The site on this target, a DUF4873 domain-containing protein from an Actinomycetes bacterium, asked a binder to satisfy two kinds of chemistry at once. One part was greasy and offered its own backbone for pairing. Close beside it stood arginines, whose positive charge is costly to bury without a suitable partner. A good surface here had to cover the oily side chains, keep the backbone pairing and still give the arginines something to interact with. Nothing below was tested at the bench: the structures were modelled, and each effect was called from how a structure prediction model scored the interface. Whether any of these designs truly binds is unknown.

Target sequence: MSSYVGPAQLVLPDHTCEVEVNLHEFVDLTDALQSHWRGVVMNASFEPAEVVEVHIRIPGRGEAPASLAARRLVGNGLPPFRAS

Starting binder, a minibinder of 93 residues: SDKIYLYASLRQSDGKTYDYEFEMVYDEDNKVFIATLKGPYNAETLKDEEKVSEETLDILGQKIVNALEKIFGKKFYYKRDGDTIYVYLDKNN

A model of the two together, with the target as the first chain:
Amino acid sequence: MSSYVGPAQLVLPDHTCEVEVNLHEFVDLTDALQSHWRGVVMNASFEPAEVVEVHIRIPGRGEAPASLAARRLVGNGLPPFRAS
Amino acid sequence: SDKIYLYASLRQSDGKTYDYEFEMVYDEDNKVFIATLKGPYNAETLKDEEKVSEETLDILGQKIVNALEKIFGKKFYYKRDGDTIYVYLDKNN
């Protein structure tokens, strides 16, 4: 099970925010062989009141789509922070 | 990592879908997995939700047991204390 605590880029259609994140790979209780990831933006300067679709970019690792509301990040599929 | 992160997405009777997140650790001294609820939140709006019914918690307890059975290939059992779910190999705990 992968986790990542550290710097990341929150990628929006018109700009990019530098953030700190705390992300974890989660077991889906309805399909224990699937992995999903969830986490929080710890130092958010951008806290949307409604869900915004974003990408989260982890330096030196990867980038993945996510949904963001306030400080909660939710992603499906492969985590962008798996160690290579 | 010492923690296992679990979630389920459930549609409730109000017609809304909620995500229920747990952090689970293994207590070696007592031979028990301890899963602690860390959400819920609305799955569409991602907004925090304060309440979870005991019925929903028992559904989630059974889902945790079923998931552990698939992962470890062994039958597990649970007991619940509020929002905390304890998982054992021995159903007489």
């Amino acid at each position: 099970m992968s986790s990542y605590v550290g710097p990341a880029q929150l990628v929006l259609p018109d700009h990019t925010c530098e953030v700190e994140v705390n992300l974890h790979e989660f077991v889906d209780l309805t399909d224990a062989l699937q992995s999903h990831w969830r986490g929080v933006v710890m130092n958010a300067s951008f806290e949307p009141a409604e869900v915004v679709e974003v990408h989260i970019r982890i330096p030196g690792r990867g980038e993945a789509p996510a949904s963001l509301a306030a400080r909660r990040l939710v992603g499906n599929g492969l985590p962008p922070f798996r160690a290579s | 990592s010492d923690k296992i992160y679990l979630y389920a997405s459930l549609r409730q009777s109000d017609g809304k879908t909620y995500d229920y997140e747990f952090e689970m650790v293994y207590d070696e001294d007592n031979k028990v997995f301890i899963a602690t609820l860390k959400g819920p939140y609305n799955a569409e709006t991602l907004k925090d939700e304060e309440k979870v019914s005991e019925e929903t918690l028992d559904i989630l307890g059974q889902k945790i047991v079923n998931a552990l059975e698939k992962i470890f290939g062994k039958k597990f059992y649970y007991k619940r204390d509020g929002d905390t779910i304890y998982v054992y190999l021995d159903k007489n705990n």

In the starting model, the binder's first strand ran along target residues F26 to L29, with backbone hydrogen bonds from Y5 and Y7 to the target's V27 and from Y7 to its L29. The binder's second strand placed D19 and E21 near the target's R38 and F26. A binder loop, from Y41 to D48, met the target's R72 and the small and oily residues around it, while the binder's first helix reached L29 through I64. This design was the first template. Each mutant was compared with the template of the moment, which was replaced only when a mutant was predicted to do better.

The first mutant carried K63→Q, on the binder's helix. It was predicted to bind about as well as the template, which stayed in place. K63 had only grazed the target's L29 and T30, and Q63 did the same. Losing a positive charge probably mattered little because neither neighbor is charged.

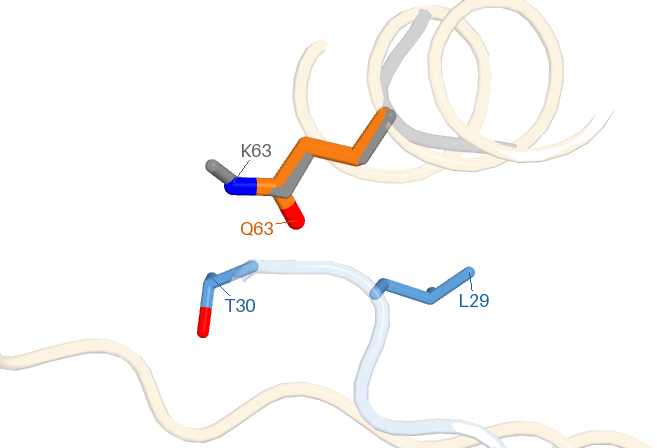
Close-up of K63→Q, with the old side chain gray, the new one orange and the target's L29 and T30 blue. The close-ups each come from a single predicted structure, whose polar contacts are dashed; the text goes by what most predictions agree on, which may be fewer bonds.

Next came D19→N + Y41→Q, one change on the second strand and one in the loop. A large predicted loss followed, and the template was kept. D19 had formed a salt bridge with the target's R38, which N19 only brushed. Y41 had hydrogen-bonded to R38 and packed against R72 and V74; Q41 kept the hydrogen bond and the R72 contact but lost V74. The missing negative charge and the missing aromatic ring are both plausible causes, and the pair cannot be separated.

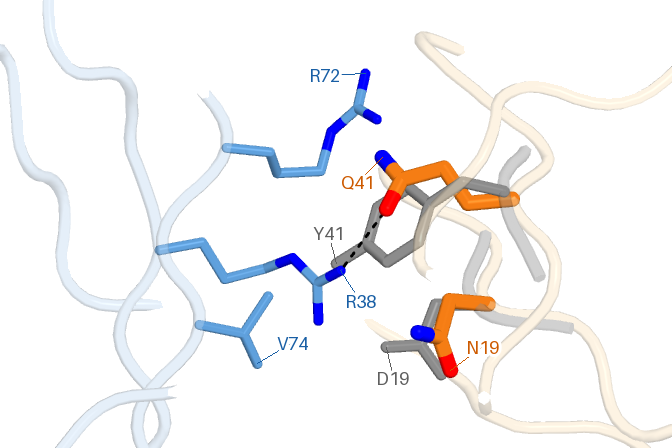
Close-up of Y41→Q and D19→N beside the target's R38, R72 and V74.

The mutant E21→A shortened a second-strand side chain that had packed against the target's F26. This change alone is expected to hurt binding badly, so the template did not move. The model gave A21 no dependable position against the target. Alanine has neither the length nor the charge of glutamate, and losing that reach probably left F26 less well covered.

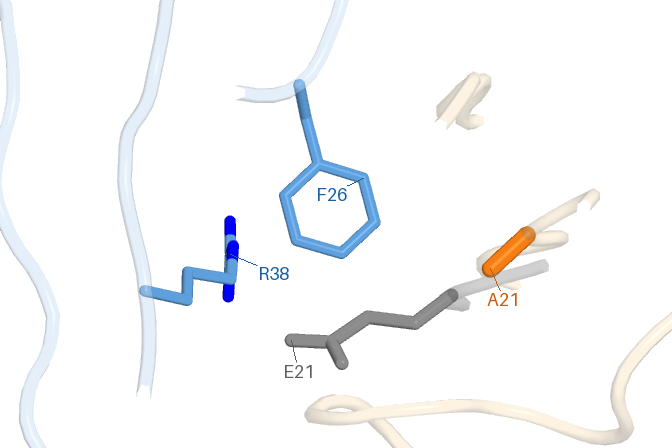
Close-up of E21→A near the target's F26 and R38.

In Y41→W + I64→A, a larger aromatic entered the loop while a helix side chain was cut back. The mutant is expected to be a weaker binder than the template, which carried on unchanged. W41 still packed against the target's R72 but gave up the R38 hydrogen bond and the V74 contact that Y41 had made. A64 merely skimmed L29, where I64 had packed, although the binder's A67 moved in on the same leucine. The smaller oily surface on the helix may have contributed, but the tryptophan's share is unknown.

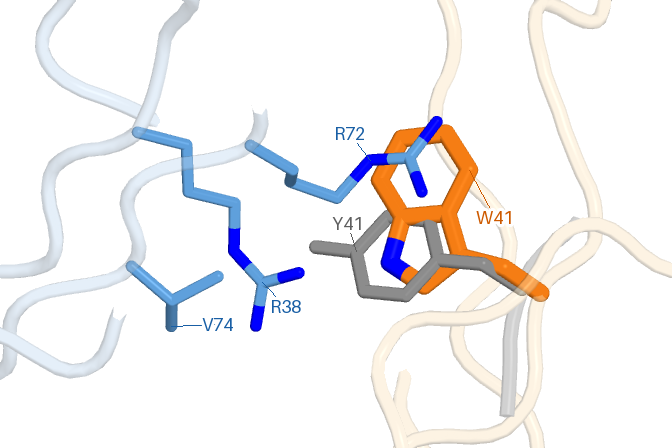
Close-up of Y41→W with the target's R38, R72 and V74.

Y7→G removed an entire side chain from the middle of the first strand. It brought a predicted gain, and the mutant became the new template. Y7 had packed against the target's F26, V27, D28, H36 and R38 and had hydrogen-bonded to D28. G7 kept only the backbone hydrogen bonds to V27 and L29. Elsewhere, D19 and Y41 lost their bonds to R38, yet the binder's K63 and A67 now packed on L29 and its L46 reached R72. Removing the bulky ring may have let the helix and loop settle closer, at a price in contacts that the prediction judged worth paying.

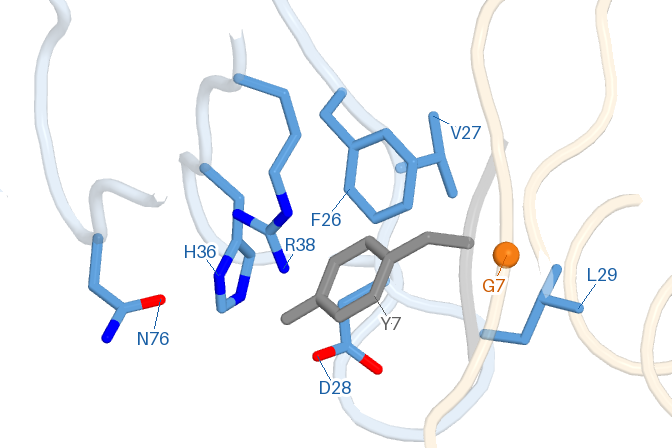
Close-up of Y7→G with the target's F26, V27, D28, L29, H36, R38 and N76.

With glycine now at position 7, the next mutant was Y5→L + G7→N, both on the first strand. It was predicted to impair binding severely, and the template stood. L5 kept the contacts of Y5 with the target's H24 and F26 and its backbone pairing with V27. N7 added packing on F26 and a hydrogen bond to R38, and both D19 and Y41 regained their bonds to R38. In exchange, K63 and A67 no longer packed on L29, nor L46 on R72. More polar contact with R38 evidently did not compensate in the prediction, but which change did the harm is unresolved.

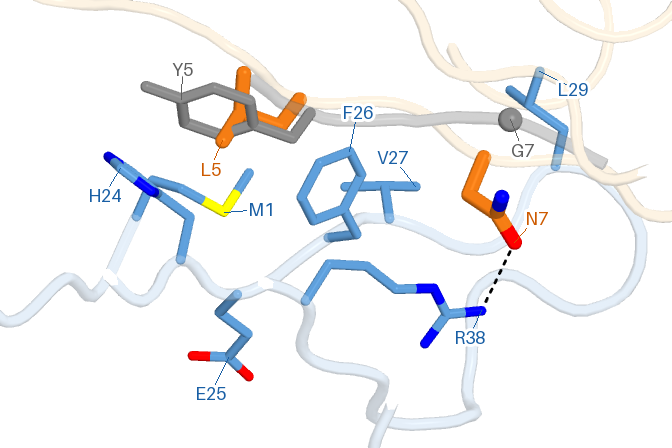
Close-up of G7→N and Y5→L against the target's M1, H24, E25, F26, V27, L29 and R38.

I71→L exchanged one oily helix residue for another of the same size. No real change in binding was predicted, and the template remained. I71 had packed on the target's A32; L71 did so too and also touched V27. Since both side chains are similarly greasy, a neutral result is unsurprising.

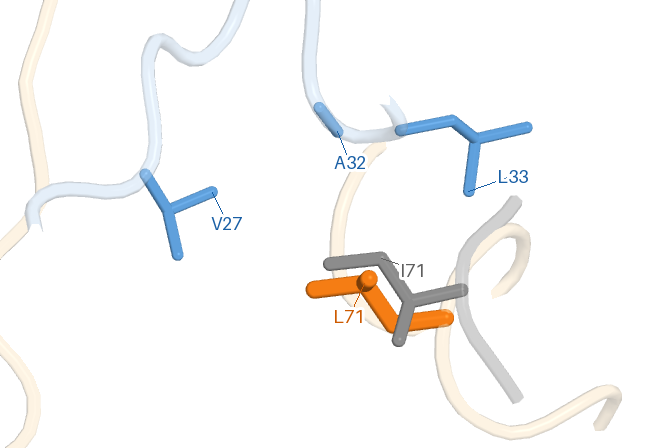
Close-up of I71→L near the target's V27, A32 and L33.

The mutant D19→E + G39→K lengthened an acid on the second strand and put a positive charge in a loop. This pair is predicted to improve binding, and it was taken forward as the template. The contacts do not explain why. D19 had by then formed a salt bridge with the target's R72; E19 lost it and only brushed R38, while L46 gave up its packing on R72. Neither G39 nor K39 had a steady contact with the target. The credit therefore belongs to the pair, not to either change.

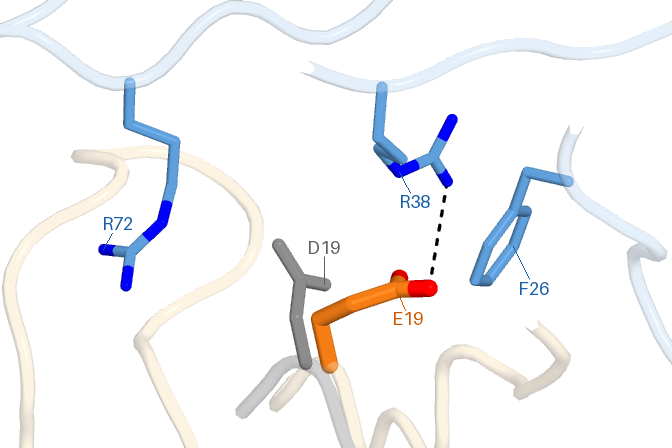
Close-up of D19→E with the target's F26, R38 and R72.

K31→E + E55→A altered charge at two positions, one on the third strand and one on the helix. The mutant was predicted to be level with the template, which was retained. None of the four side chains, old or new, had a steady target contact. Being away from the interface probably made both changes harmless to it.

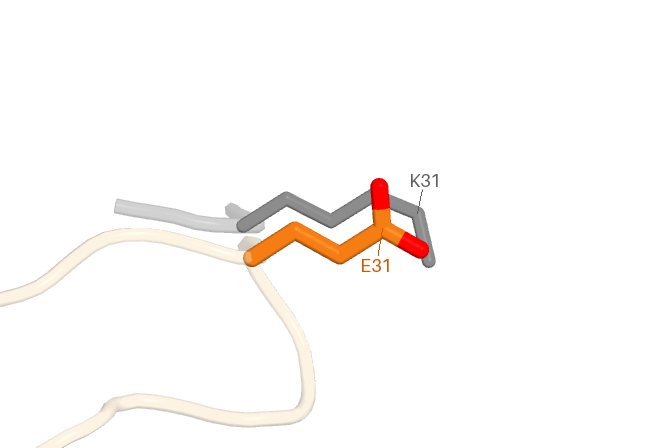
Close-up of K31→E, where no target residue lies close enough to be drawn.

Position 21 was changed again, this time as E21→M. The mutant is expected to be a somewhat poorer choice in plain terms: a clear predicted loss, with the template kept. In the current template E21 packed on the target's F26 and R38 and formed a salt bridge with R38. M21 held F26 and added H24, but it had no charge to offer the arginine. Extra greasy contact, including the binder's K70 against L33, apparently did not make up for that.

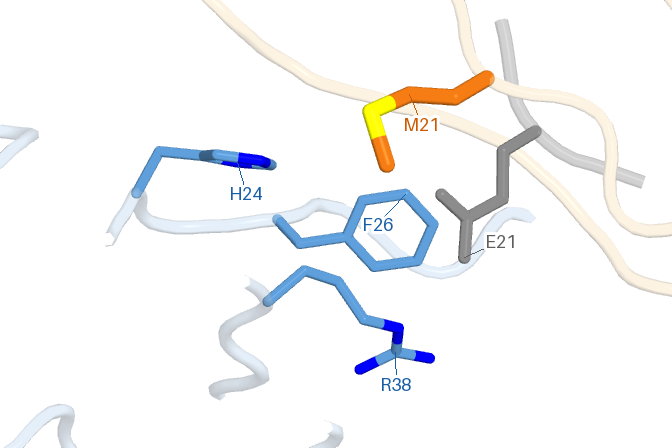
Close-up of E21→M with the target's H24, F26 and R38.

L6→Y swapped a compact oily side chain on the first strand for a large aromatic one. It was predicted to weaken binding, so the template went on as before. Y6 packed on the same V27 and L29 of the target as L6 had. Y41 regained its hydrogen bond to R38 and its V74 contact, but A67 came off L29 and I71 came off A32. The larger ring may have been too bulky for the helix to stay close.

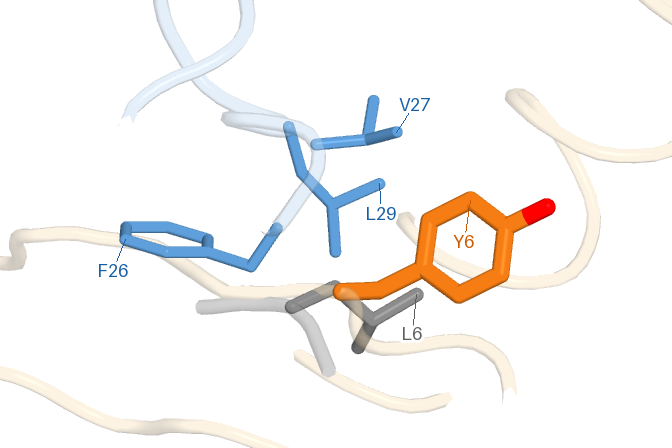
Close-up of L6→Y against the target's F26, V27 and L29.

G7→F + E19→Y placed aromatic rings on two neighboring strands. The outcome was a predicted loss, and the template was not replaced. F7 packed on the target's F26, D28, H36 and R38 while keeping the backbone bonds to V27 and L29. Y19 only skimmed R38 and V74, and it no longer carried the acid's negative charge. L6 lost V27 and I71 lost A32. Bulk at position 7 is a reasonable suspect, though the change at 19 could also have contributed.

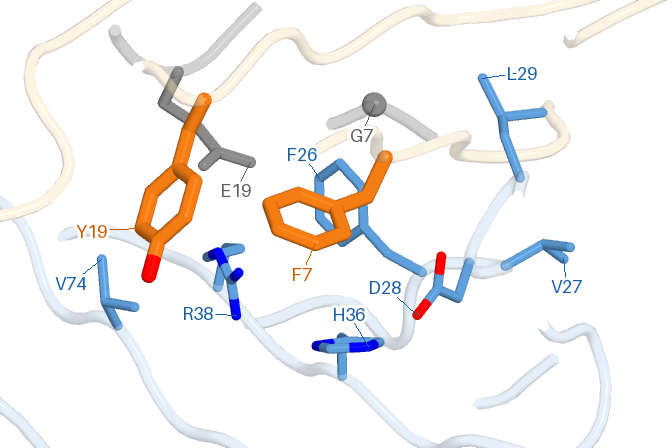
Close-up of G7→F and E19→Y with the target's F26, V27, D28, L29, H36, R38 and V74.

I64→R put a long, charged side chain on the helix where an oily one had packed on the target's L29. By itself, this change is expected to hurt binding a great deal, and the template was untouched. R64 scarcely met L29, K63 lost its packing there and I71 left A32. The likely reason is simple: a positive charge is a poor partner for a greasy leucine.

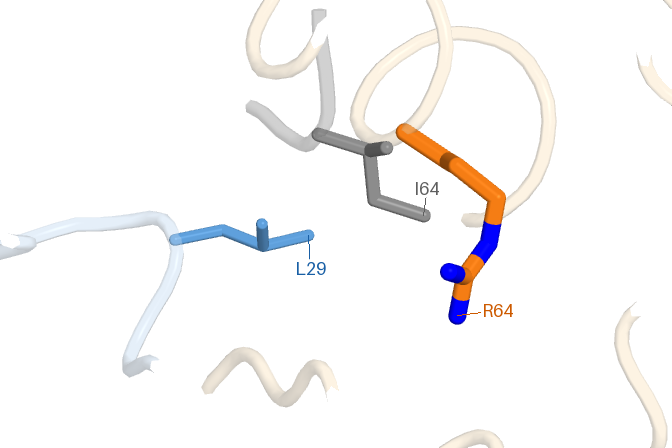
Close-up of I64→R beside the target's L29.

G7→Y returned the original tyrosine to the first strand of the improved template. A large predicted loss resulted, and glycine stayed. Y7 packed on the target's F26, D28, H36 and R38, and the backbone bonds to V27 and L29 were intact. No lost contact accounts for the drop. The result does show, with one change isolated, that the additional contacts of a large side chain here were not worth having in the prediction.

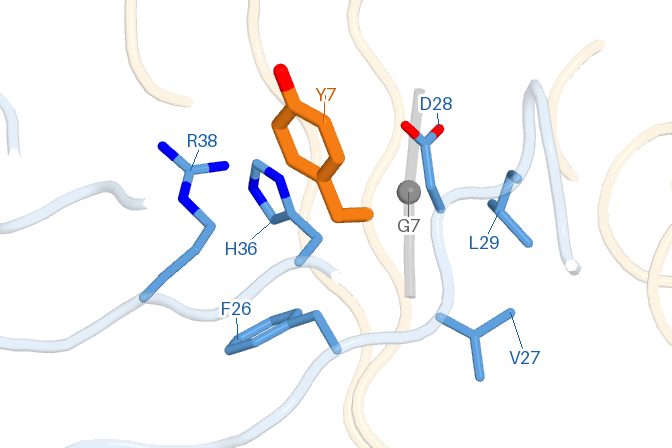
Close-up of G7→Y with the target's F26, V27, D28, L29, H36 and R38.

In L46→G, the loop lost a side chain that had packed on the target's V51, S67, A69 and V74. Predicted binding was essentially unchanged, and the template was kept. G46 preserved the backbone hydrogen bond to R72. The neighboring binder residue K47 also gained a salt bridge with the target's E47 and packed on its A70. Those replacements may have offset the lost greasy contact.

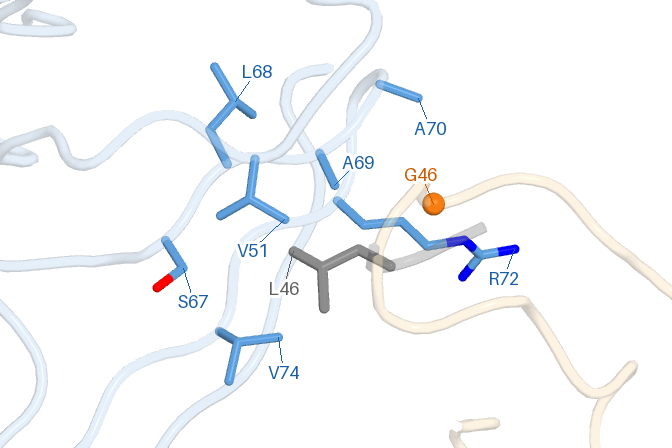
Close-up of L46→G around the target's V51, S67, L68, A69, A70, R72 and V74.

E21→I tried a branched oily side chain on the second strand. The mutant is expected to be a weaker binder than the template, which held its place. I21 still packed on the target's F26 but lost both the packing and the salt bridge that E21 had made with R38. As with methionine, covering the phenylalanine without answering the arginine's charge was probably not enough.

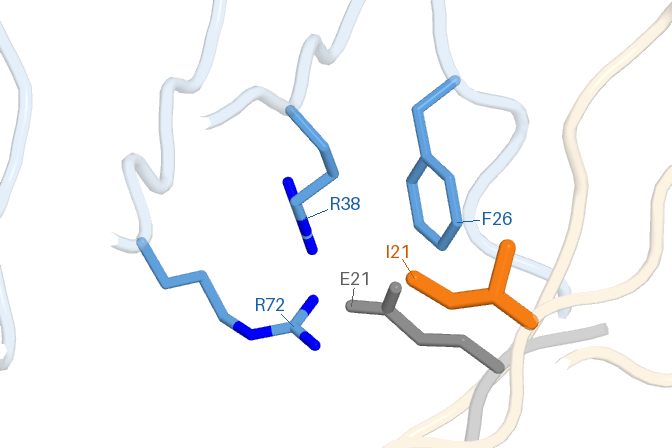
Close-up of E21→I with the target's F26, R38 and R72.

G7→W + L46→V joined the largest aromatic on the first strand to a trimmed side chain in the loop. Binding was predicted to suffer heavily, and the template stayed. W7 packed on the target's F26, D28, H36 and R38 and kept its backbone pairing. V46 had no steady contact at all, so even the backbone bond to R72 was gone, and K63 came away from L29. Either change could have done damage, and their shares cannot be told apart.

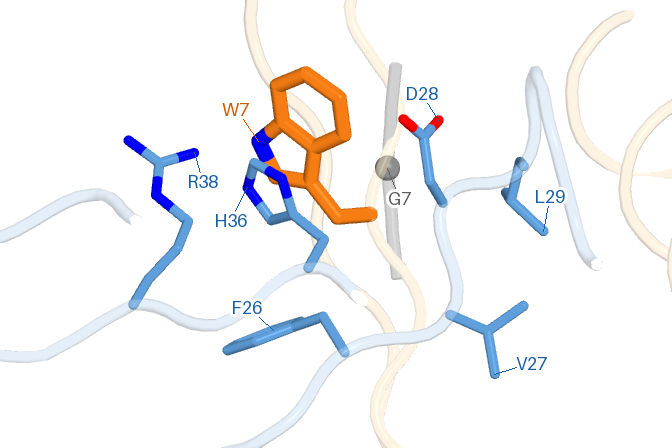
Close-up of G7→W with the target's F26, V27, D28, L29, H36 and R38.

A8→L + K63→F added greasy bulk on both the strand and the helix around the target's L29. A predicted loss followed, without a new template. L8 and F63 each kept the L29 contact of the residue it replaced and each added T30. The contacts thus grew while the prediction fell. Crowding is one possible explanation, but the contacts do not demonstrate it.

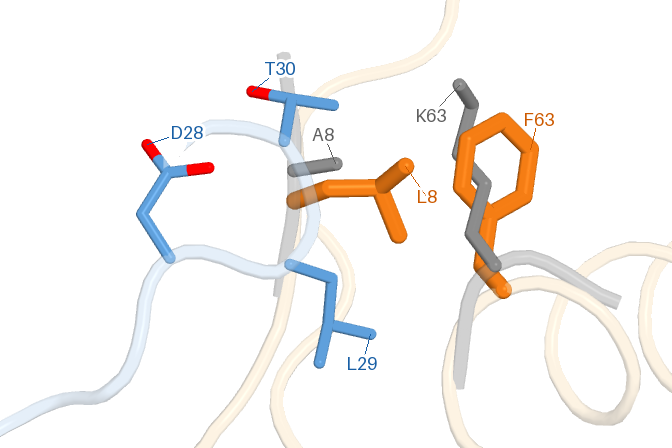
Close-up of A8→L and K63→F with the target's D28, L29 and T30.

Y41→I replaced the loop's aromatic ring with a branched oily side chain. The mutant is predicted to bind far less well, and the template was left as it was. Both Y41 and I41 packed on the target's R72, so the list of contacts hardly changed. The nature of the contact probably did: an aromatic ring can interact favorably with an arginine's positive charge, and isoleucine has no ring.

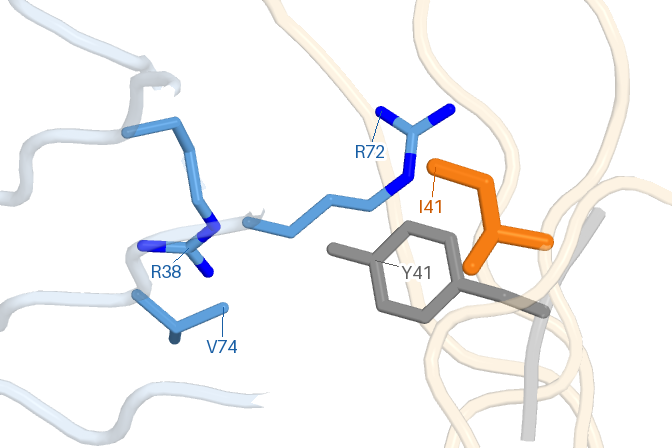
Close-up of Y41→I beside the target's R38, R72 and V74.

The overall best design was therefore the starting binder with Y7→G, D19→E and G39→K. It is predicted to be better than the start, and its modelled interface was a confident one.

Final binder: SDKIYLGASLRQSDGKTYEYEFEMVYDEDNKVFIATLKKPYNAETLKDEEKVSEETLDILGQKIVNALEKIFGKKFYYKRDGDTIYVYLDKNN

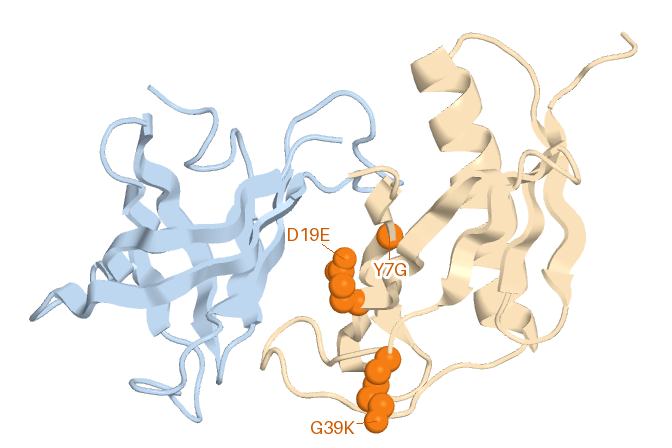
The whole final complex, with the target pale blue, the binder pale orange and the side chains that differ from the start shown as orange spheres.

What this target wanted, as far as the predictions could show, was a slim strand, a greasy helix face and a few well-chosen partners for its arginines. On the binder's first strand, they favored glycine at 7, where the backbone bonds to the target's V27 and L29 did the work. Tyrosine there was predicted to be much worse on its own, and the mutants with asparagine, phenylalanine or tryptophan also lost, though each carried a second change. Leucine at 6 was preferred to tyrosine. Leucine at 5 and at 8 appeared only in losing pairs, so tyrosine and alanine were the safer choices there, without proof.

At 21, the predictions favored glutamate over alanine, methionine and isoleucine. Its carbon chain could cover the target's F26 while its charge answered R38, and an oily replacement did only the first job. At 41 they favored tyrosine: isoleucine was much worse alone, while the glutamine and tryptophan results were clouded by partner changes. At 19, glutamate belonged to a winning pair, but its own value was never isolated.

On the helix, an oily residue at 64 suited the target's L29, and a charged arginine there was strongly disfavored. Position 71 accepted either isoleucine or leucine against A32. Position 63 tolerated glutamine in the starting background, while phenylalanine was seen only in a losing pair. In the loop, the side chain at 46 seemed dispensable, since glycine kept the backbone bond to R72 and was predicted to do as well as leucine.

The broader caution was against counting contacts. Several mutants touched more of the target and were still predicted to be weaker. The predictions favored avoiding bulk at 7, charge at 64 and the loss of the acid at 21 or the ring at 41.